# Substitutions in a minibinder against ribonuclease HI

The binder covers a largely polar surface of Deferribacterales ribonuclease HI, where helices and loops present asparagines and charged side chains around an exposed leucine and tyrosine. All structures and effects on binding described here come from computational prediction, not from measurement.

Target sequence: MNKKKIKIFTDGACSGNPGPAGIGFVIYDEDDNVIKECSEYLGEATNNIAEYTALIKALESIKDKKHYKLIIYSDSELLVKQIKGVYKVKNKNLKKLYDKVLELIQGVDFELIHIPREDNSYADKLAKKAIEDGYKSTTFK

Starting binder, 67 residues: MKMTEEMIELLSKYFDKESVENVKDMYELTVGSGYFYEAIFDRLDSLADDLEEAQKVYKELVALINQ

Predicted starting complex, target first:
Amino acid sequence: MNKKKIKIFTDGACSGNPGPAGIGFVIYDEDDNVIKECSEYLGEATNNIAEYTALIKALESIKDKKHYKLIIYSDSELLVKQIKGVYKVKNKNLKKLYDKVLELIQGVDFELIHIPREDNSYADKLAKKAIEDGYKSTTFK
Amino acid sequence: MKMTEEMIELLSKYFDKESVENVKDMYELTVGSGYFYEAIFDRLDSLADDLEEAQKVYKELVALINQ
Repeated sequence: MNKKKIKIFTDGACSGNPGPAGIGFVIYDEDDNVIKECSEYLGEATNNIAEYTALIKALESIKDKKHYKLIIYSDSELLVKQIKGVYKVKNKNLKKLYDKVLELIQGVDFELIHIPREDNSYADKLAKKAIEDGYKSTTFK
Repeated sequence: MKMTEEMIELLSKYFDKESVENVKDMYELTVGSGYFYEAIFDRLDSLADDLEEAQKVYKELVALINQ
């Protein structure tokens, strides 16, 4: 009856806004084992761009999304309310990312949950590490 | 710590009533916190037509906050 659940934590970080930006995400299976994590440098971006990009990258990393129930956690109240349709997205560049998220979740069984920043510490650490290192998480040194 | 009438008037030059209330709610929830200025800019960035407008409104709003 119920699809297997996976938990996704995403975060964007900026040193300056706009400024050097990074993303982090971590994906857990039902047993809380890490399936995947990412720490990726974006170059110059706004915090909103980083937050949306983190979510997009996490969703893109899951090839068979329709086989799972996705429980998505974000500490961006703004992003969560925008995706839920409570707030409109007017910024043109942000609207493109918003539309991409909607495309990626089309037909997907998901919940999107706002959490306090202190409860998203690992994704935050990955995002900030990306800024410090200037790397994409998928690139070997 | 509430937004002043000057701040609301400033925002109303750029945004509709619903968007001004959106900014006001964020302001009142975050004033005095370590992420207050980040929250202000994030909210203005999402509501403005583009980054240039967001930066302009932000600069003007922060000037009122610090006067």

Helix 3 of the binder supplies most of the starting interface. Its D42, D45 and S46 form hydrogen bonds across target N17, N47, N48, K90 and N91, while its E38 and R43 pair with target R117 and E77, respectively. Each mutant is made from, and compared with, the best design so far, called the template.

## 1. E38->Y + D42->Y

With E38->Y + D42->Y in helix 3, the mutant is predicted to bind far worse. Binder E38 forms a salt bridge with target R117, and D42 hydrogen-bonds to target N17 and N47. Bulky, neutral rings probably fit this polar patch poorly, but the mutant cannot be placed reliably, and neither substitution can be blamed alone.

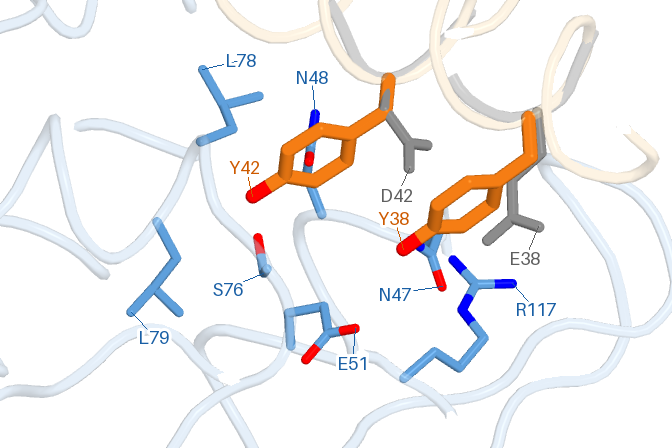
D42->Y and E38->Y laid onto the template's pose, with old side chains gray, new ones orange, and target residues, including N47, N48 and R117, blue. Each close-up shows one of several predicted models, with close polar atoms joined by dashes; the description keeps to bonds found in a majority of the models.

## 2. T30->K + D50->S

Combining T30->K in helix 2 with D50->S in a loop improves predicted binding. Binder T30 has no stable partner, whereas the longer, positive K30 pairs with target E77, which binder R43 releases. Binder D25 also gains contact with target Y87, and binder M26 with target L78. S50 only gives up a marginal contact with target N91, so the lysine is the likelier contributor, although it is not tested alone. Both substitutions enter the template.

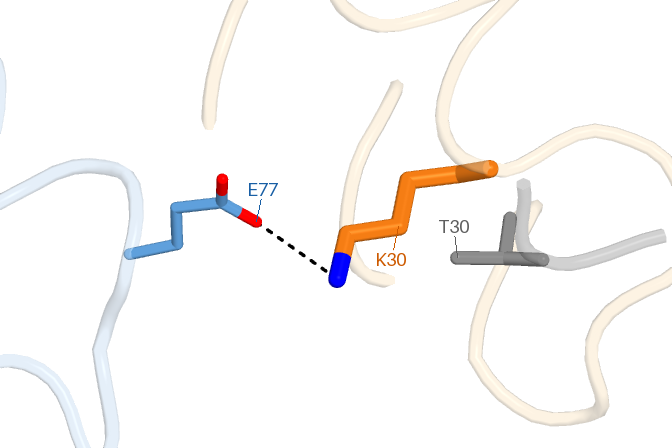
T30->K with target E77.

## 3. Q55->K

Predicted binding is reduced by Q55->K in helix 4. Glutamine and lysine alike only graze target P18, so the contacts do not explain the loss.

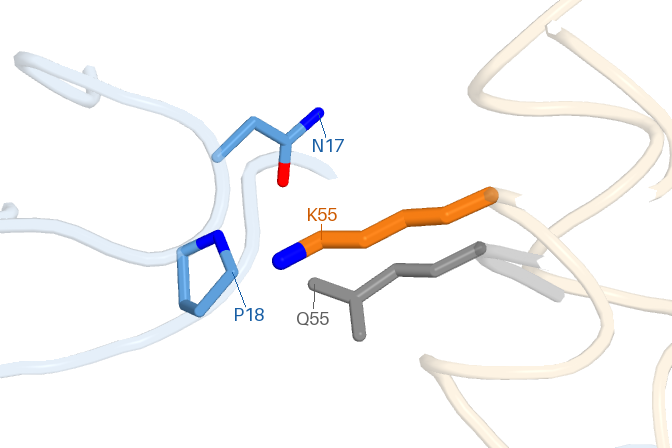
Q55->K with target N17 and P18.

## 4. L51->M

The helix 4 mutant L51->M is predicted to bind worse. Methionine rests against target P18 as leucine does, but binder D25 and M26 lose their contacts with target Y87 and L78, respectively. Binder R43 regains target E77, apparently without compensating. The change in side-chain shape may shift the binder enough to loosen helix 2.

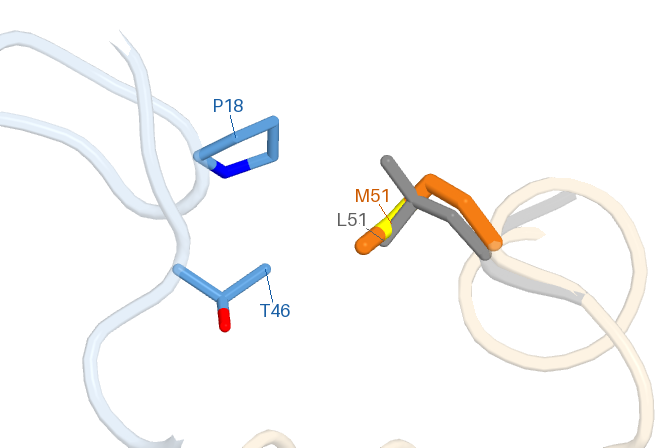
L51->M with target P18 and T46.

## 5. L47->S

L47->S, in helix 3, leaves predicted binding essentially unchanged. Leucine lies against target K90, which the small serine scarcely reaches. Some helix 2 packing on target L78 and Y87 is lost, while binder R43 again pairs with target E77. These changes may offset one another, and the template keeps L47.

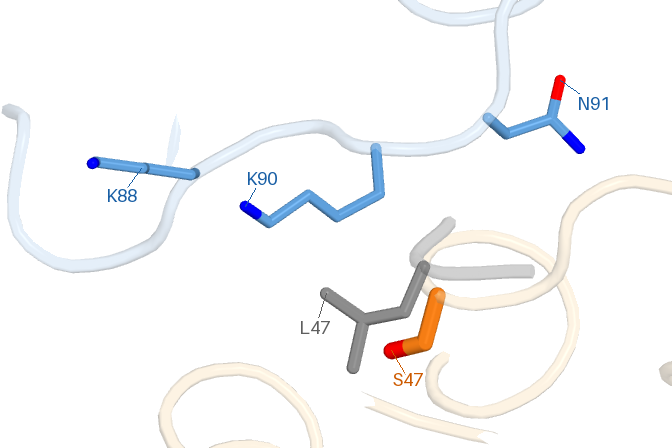
L47->S with target K88, K90 and N91.

## 6. N22->L

The substitution N22->L in helix 2 reduces predicted binding. Both side chains contact target Y87, but only asparagine can hydrogen-bond to the backbone of target K88. Binder D25 also leaves target Y87, and binder M26 leaves target L78. Although polar contacts appear elsewhere, the result suggests that the amide helps to position helix 2.

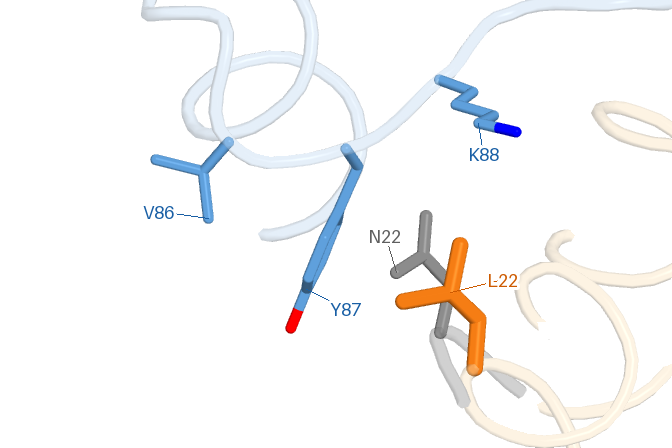
N22->L with target V86, Y87 and K88.

## 7. Y35->D + Q55->M

A mutant carrying Y35->D in a loop and Q55->M in helix 4 is predicted to bind worse. Binder Y35 lies against target R117, whereas the short aspartate finds no lasting partner despite its complementary charge. M55 loses a glancing contact with target P18, and helix 2 loses bonds to target E77 and Y87. The effects of the two substitutions are not separated.

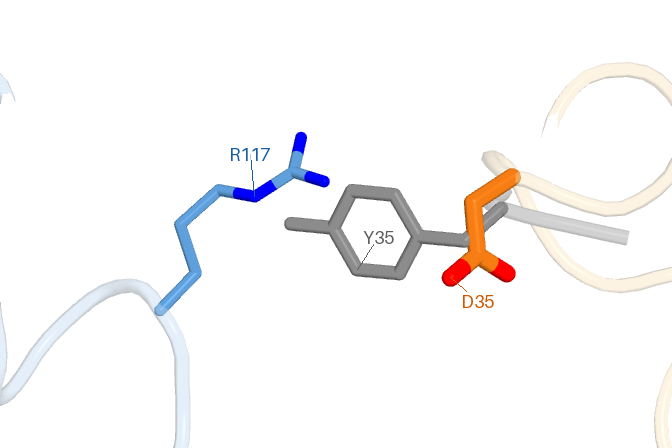
Y35->D with target R117.

## 8. A48->L

With A48->L, in the loop after helix 3, predicted binding is reduced. Alanine only brushes target N91, and the leucine forms a backbone hydrogen bond to it. However, binder D25 and M26 lose packing against target Y87 and L78, respectively, which may outweigh the local gain.

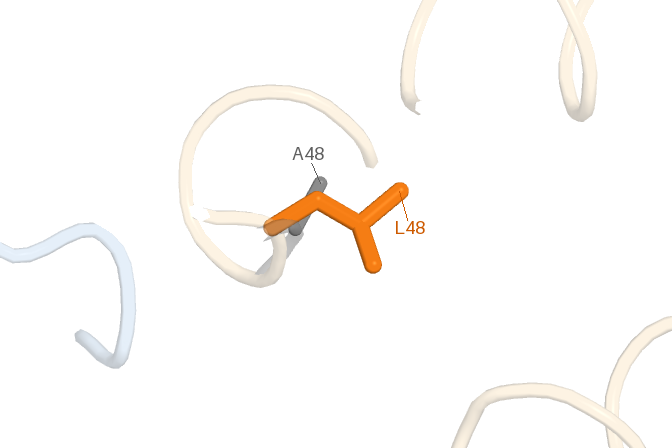
A48->L, with no target residue near enough to be drawn.

## 9. R43->Q

The helix 3 mutant R43->Q is predicted to bind far better. In the template, R43 contacts target L78, Y87 and the K88 backbone, but no longer pairs with target E77. Glutamine retains only the L78 contact, yet binder D16 and D25 gain salt bridges with target K88 and K81, respectively, and binder L29 meets target E77. Removing a long, positive side chain near the target's lysines plausibly lets helix 2 settle more closely. Q43 joins the template.

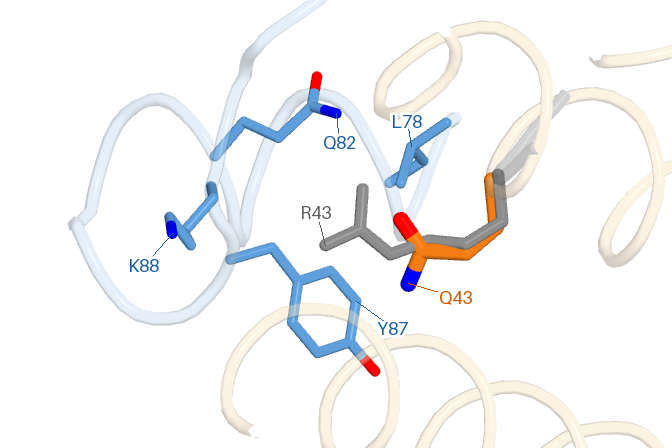
R43->Q with target L78, Q82, Y87 and K88.

## 10. Y35->E

Predicted binding is about the same after the loop substitution Y35->E. Tyrosine's packing against target R117 gives way to a faint contact, while binder M26 and K30 gain packing against target E77. The ring therefore seems dispensable in this template, although Y35 is retained.

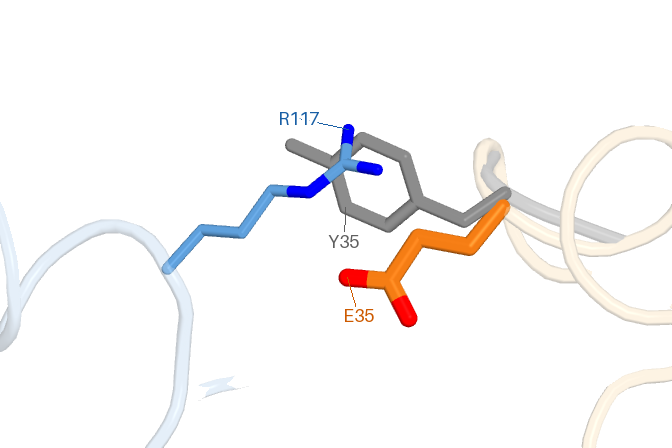
Y35->E with target R117.

## 11. K30->R + Q43->F

Together, K30->R in helix 2 and Q43->F in helix 3 reduce predicted binding. Arginine preserves the salt bridge with target E77, and phenylalanine reaches target Y87 as well as L78. However, binder D25 and L29 lose their hold on target K81 and E77, respectively. A large residue at binder position 43 may crowd helix 2, although R30 could also contribute.

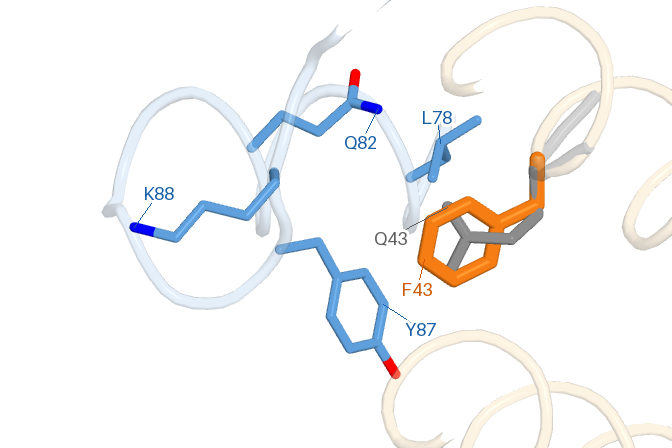
Q43->F with target L78, Q82, Y87 and K88.

## 12. M26->V + Q43->F

When M26->V in helix 2 accompanies Q43->F, the mutant is predicted to bind far worse. Methionine spans target L78 and Y87, but the shorter valine reaches only Y87. F43 again touches both, while binder N22 and D25 lose polar bonds to target K88, K81 and Y87. The larger drop than in mutant 11 suggests that methionine's reach matters, at least beside F43.

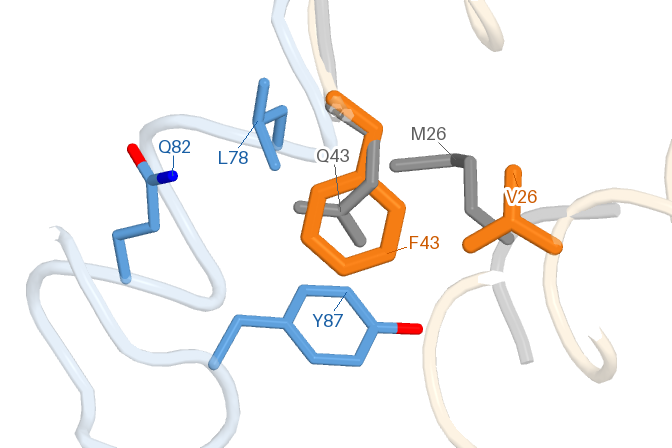
Q43->F and M26->V with target L78, Q82 and Y87.

## 13. F41->Y + S50->D

F41->Y in helix 3, combined with the loop reversion S50->D, has no clear effect on predicted binding. Either ring rests on target N17, and D50 recovers its marginal contact with target N91. The result hints that S50 contributes little to the gain in mutant 2. Neither substitution is kept.

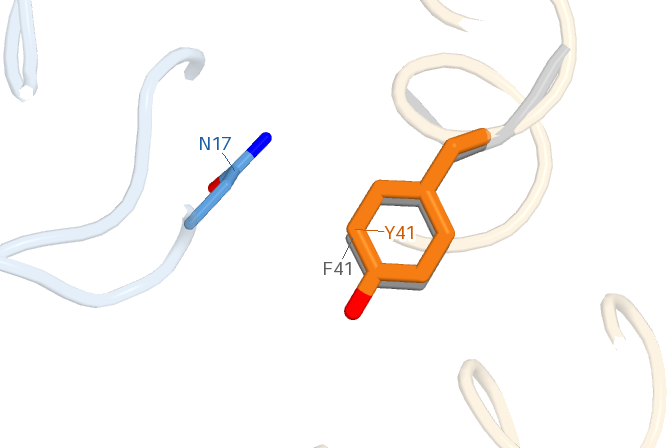
F41->Y with target N17.

## 14. D16->R

The charge reversal D16->R, in the loop before helix 2, leaves predicted binding about level. Aspartate forms salt bridges with target K88 and K90, whereas arginine makes no persistent contact. Such bridges may be worth little when water competes for the charges. The template keeps D16.

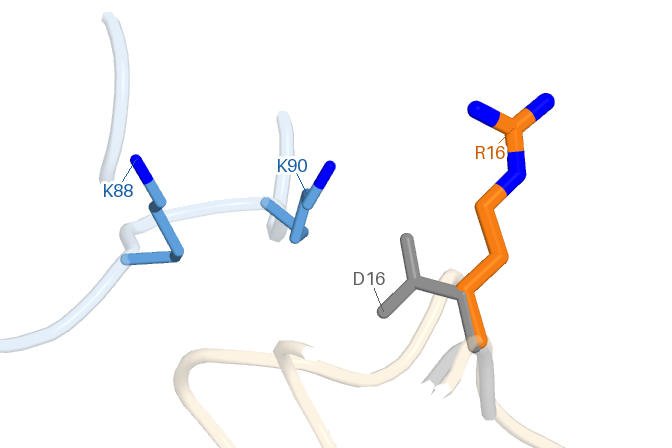
D16->R with target K88 and K90.

## 15. N22->F + D42->L

Predicted binding is reduced with N22->F in helix 2 plus D42->L in helix 3. F22 lies against target Y87 and K88 but lacks asparagine's bond to the K88 backbone. L42 keeps the packing on target N47 and N48 and the backbone bond to N48, but loses aspartate's hydrogen bonds to target N17 and N47. Nonpolar contact appears to be a poor replacement at one or both positions.

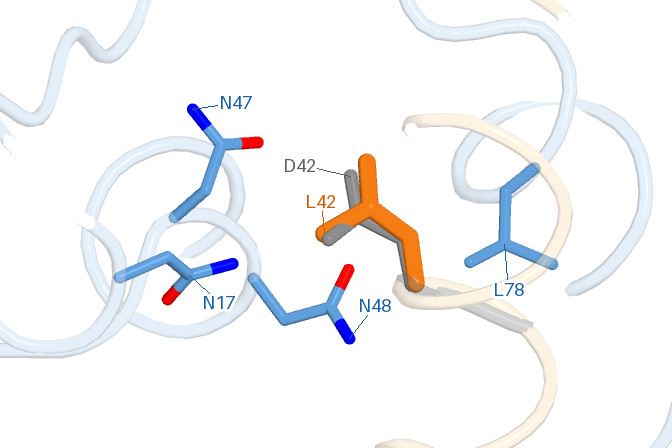
D42->L with target N17, N47, N48 and L78.

## 16. F41->Y

On its own, F41->Y is predicted to bind about as well as the template. This helix 3 ring still lies against target N17, and the added hydroxyl gains no hydrogen bond to the target. F41 stays.

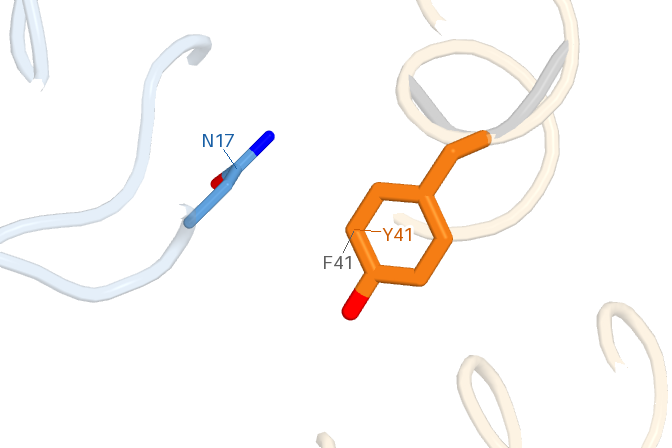
The single substitution F41->Y with target N17.

## 17. D25->L + S46->M

The mutant with D25->L in helix 2 and S46->M in helix 3 is predicted to bind far worse. In the template, D25 bonds to target K81 and Y87, while S46 hydrogen-bonds to target Q82 and, backbone to backbone, to target K90 and N91. Leucine removes a charge, and methionine may not fit where the chains approach so closely. No reliable placement is obtained, so the share of each is unknown.

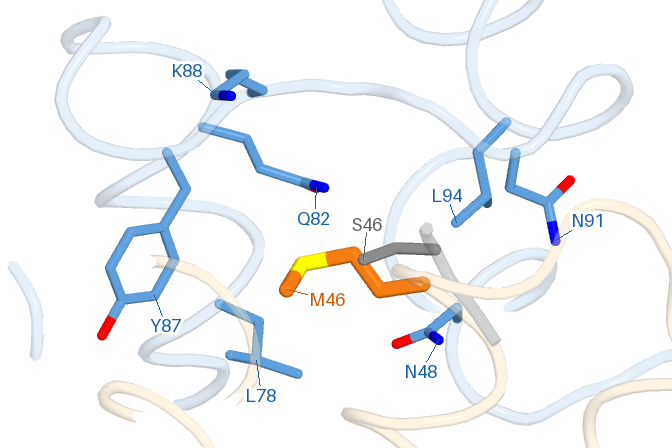
S46->M with surrounding target residues, including N48, Q82, N91 and L94.

## Final design and interface preferences

The best design overall is mutant 9, which carries T30->K + R43->Q + D50->S and is predicted to bind far better than the starting binder, with a confidently modelled interface.

Final sequence: MKMTEEMIELLSKYFDKESVENVKDMYELKVGSGYFYEAIFDQLDSLADSLEEAQKVYKELVALINQ

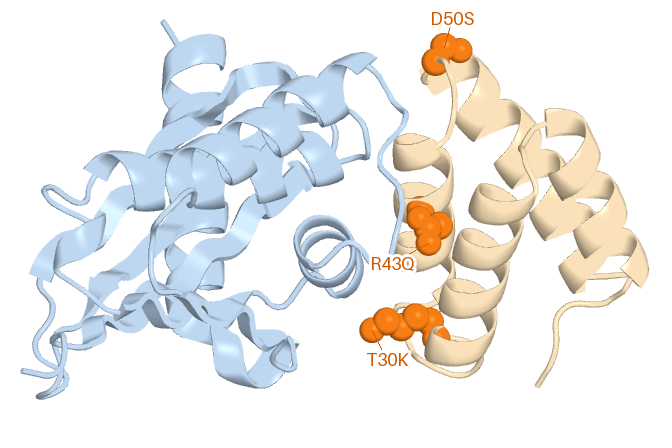
The final complex, with the target pale blue, the binder pale orange, and side chains that differ from the start as orange spheres.

The predictions favor a binder that engages this surface with both helices 2 and 3. On helix 3, they favor compact polar residues: D42, D45 and S46 against the target's asparagines and loop backbone, and glutamine rather than arginine at position 43, the clearest single gain. On helix 2, they favor hydrogen-bonding N22 and acidic D25 around target Y87, a long nonpolar M26 over target L78, and a positive K30 opposite target E77. Several of these preferences rest on paired substitutions, and that for D45 on contacts alone.

Toward the edges, the binder tolerates R16, E35, Y41, S47 and D50, whereas A48, L51 and Q55 fare better than their tested replacements. The predictions disfavor exchanging central hydrogen-bonding residues for bulky or hydrophobic ones, and generally disfavor changes that gain a local contact while loosening helix 2 from target L78, K81 and Y87.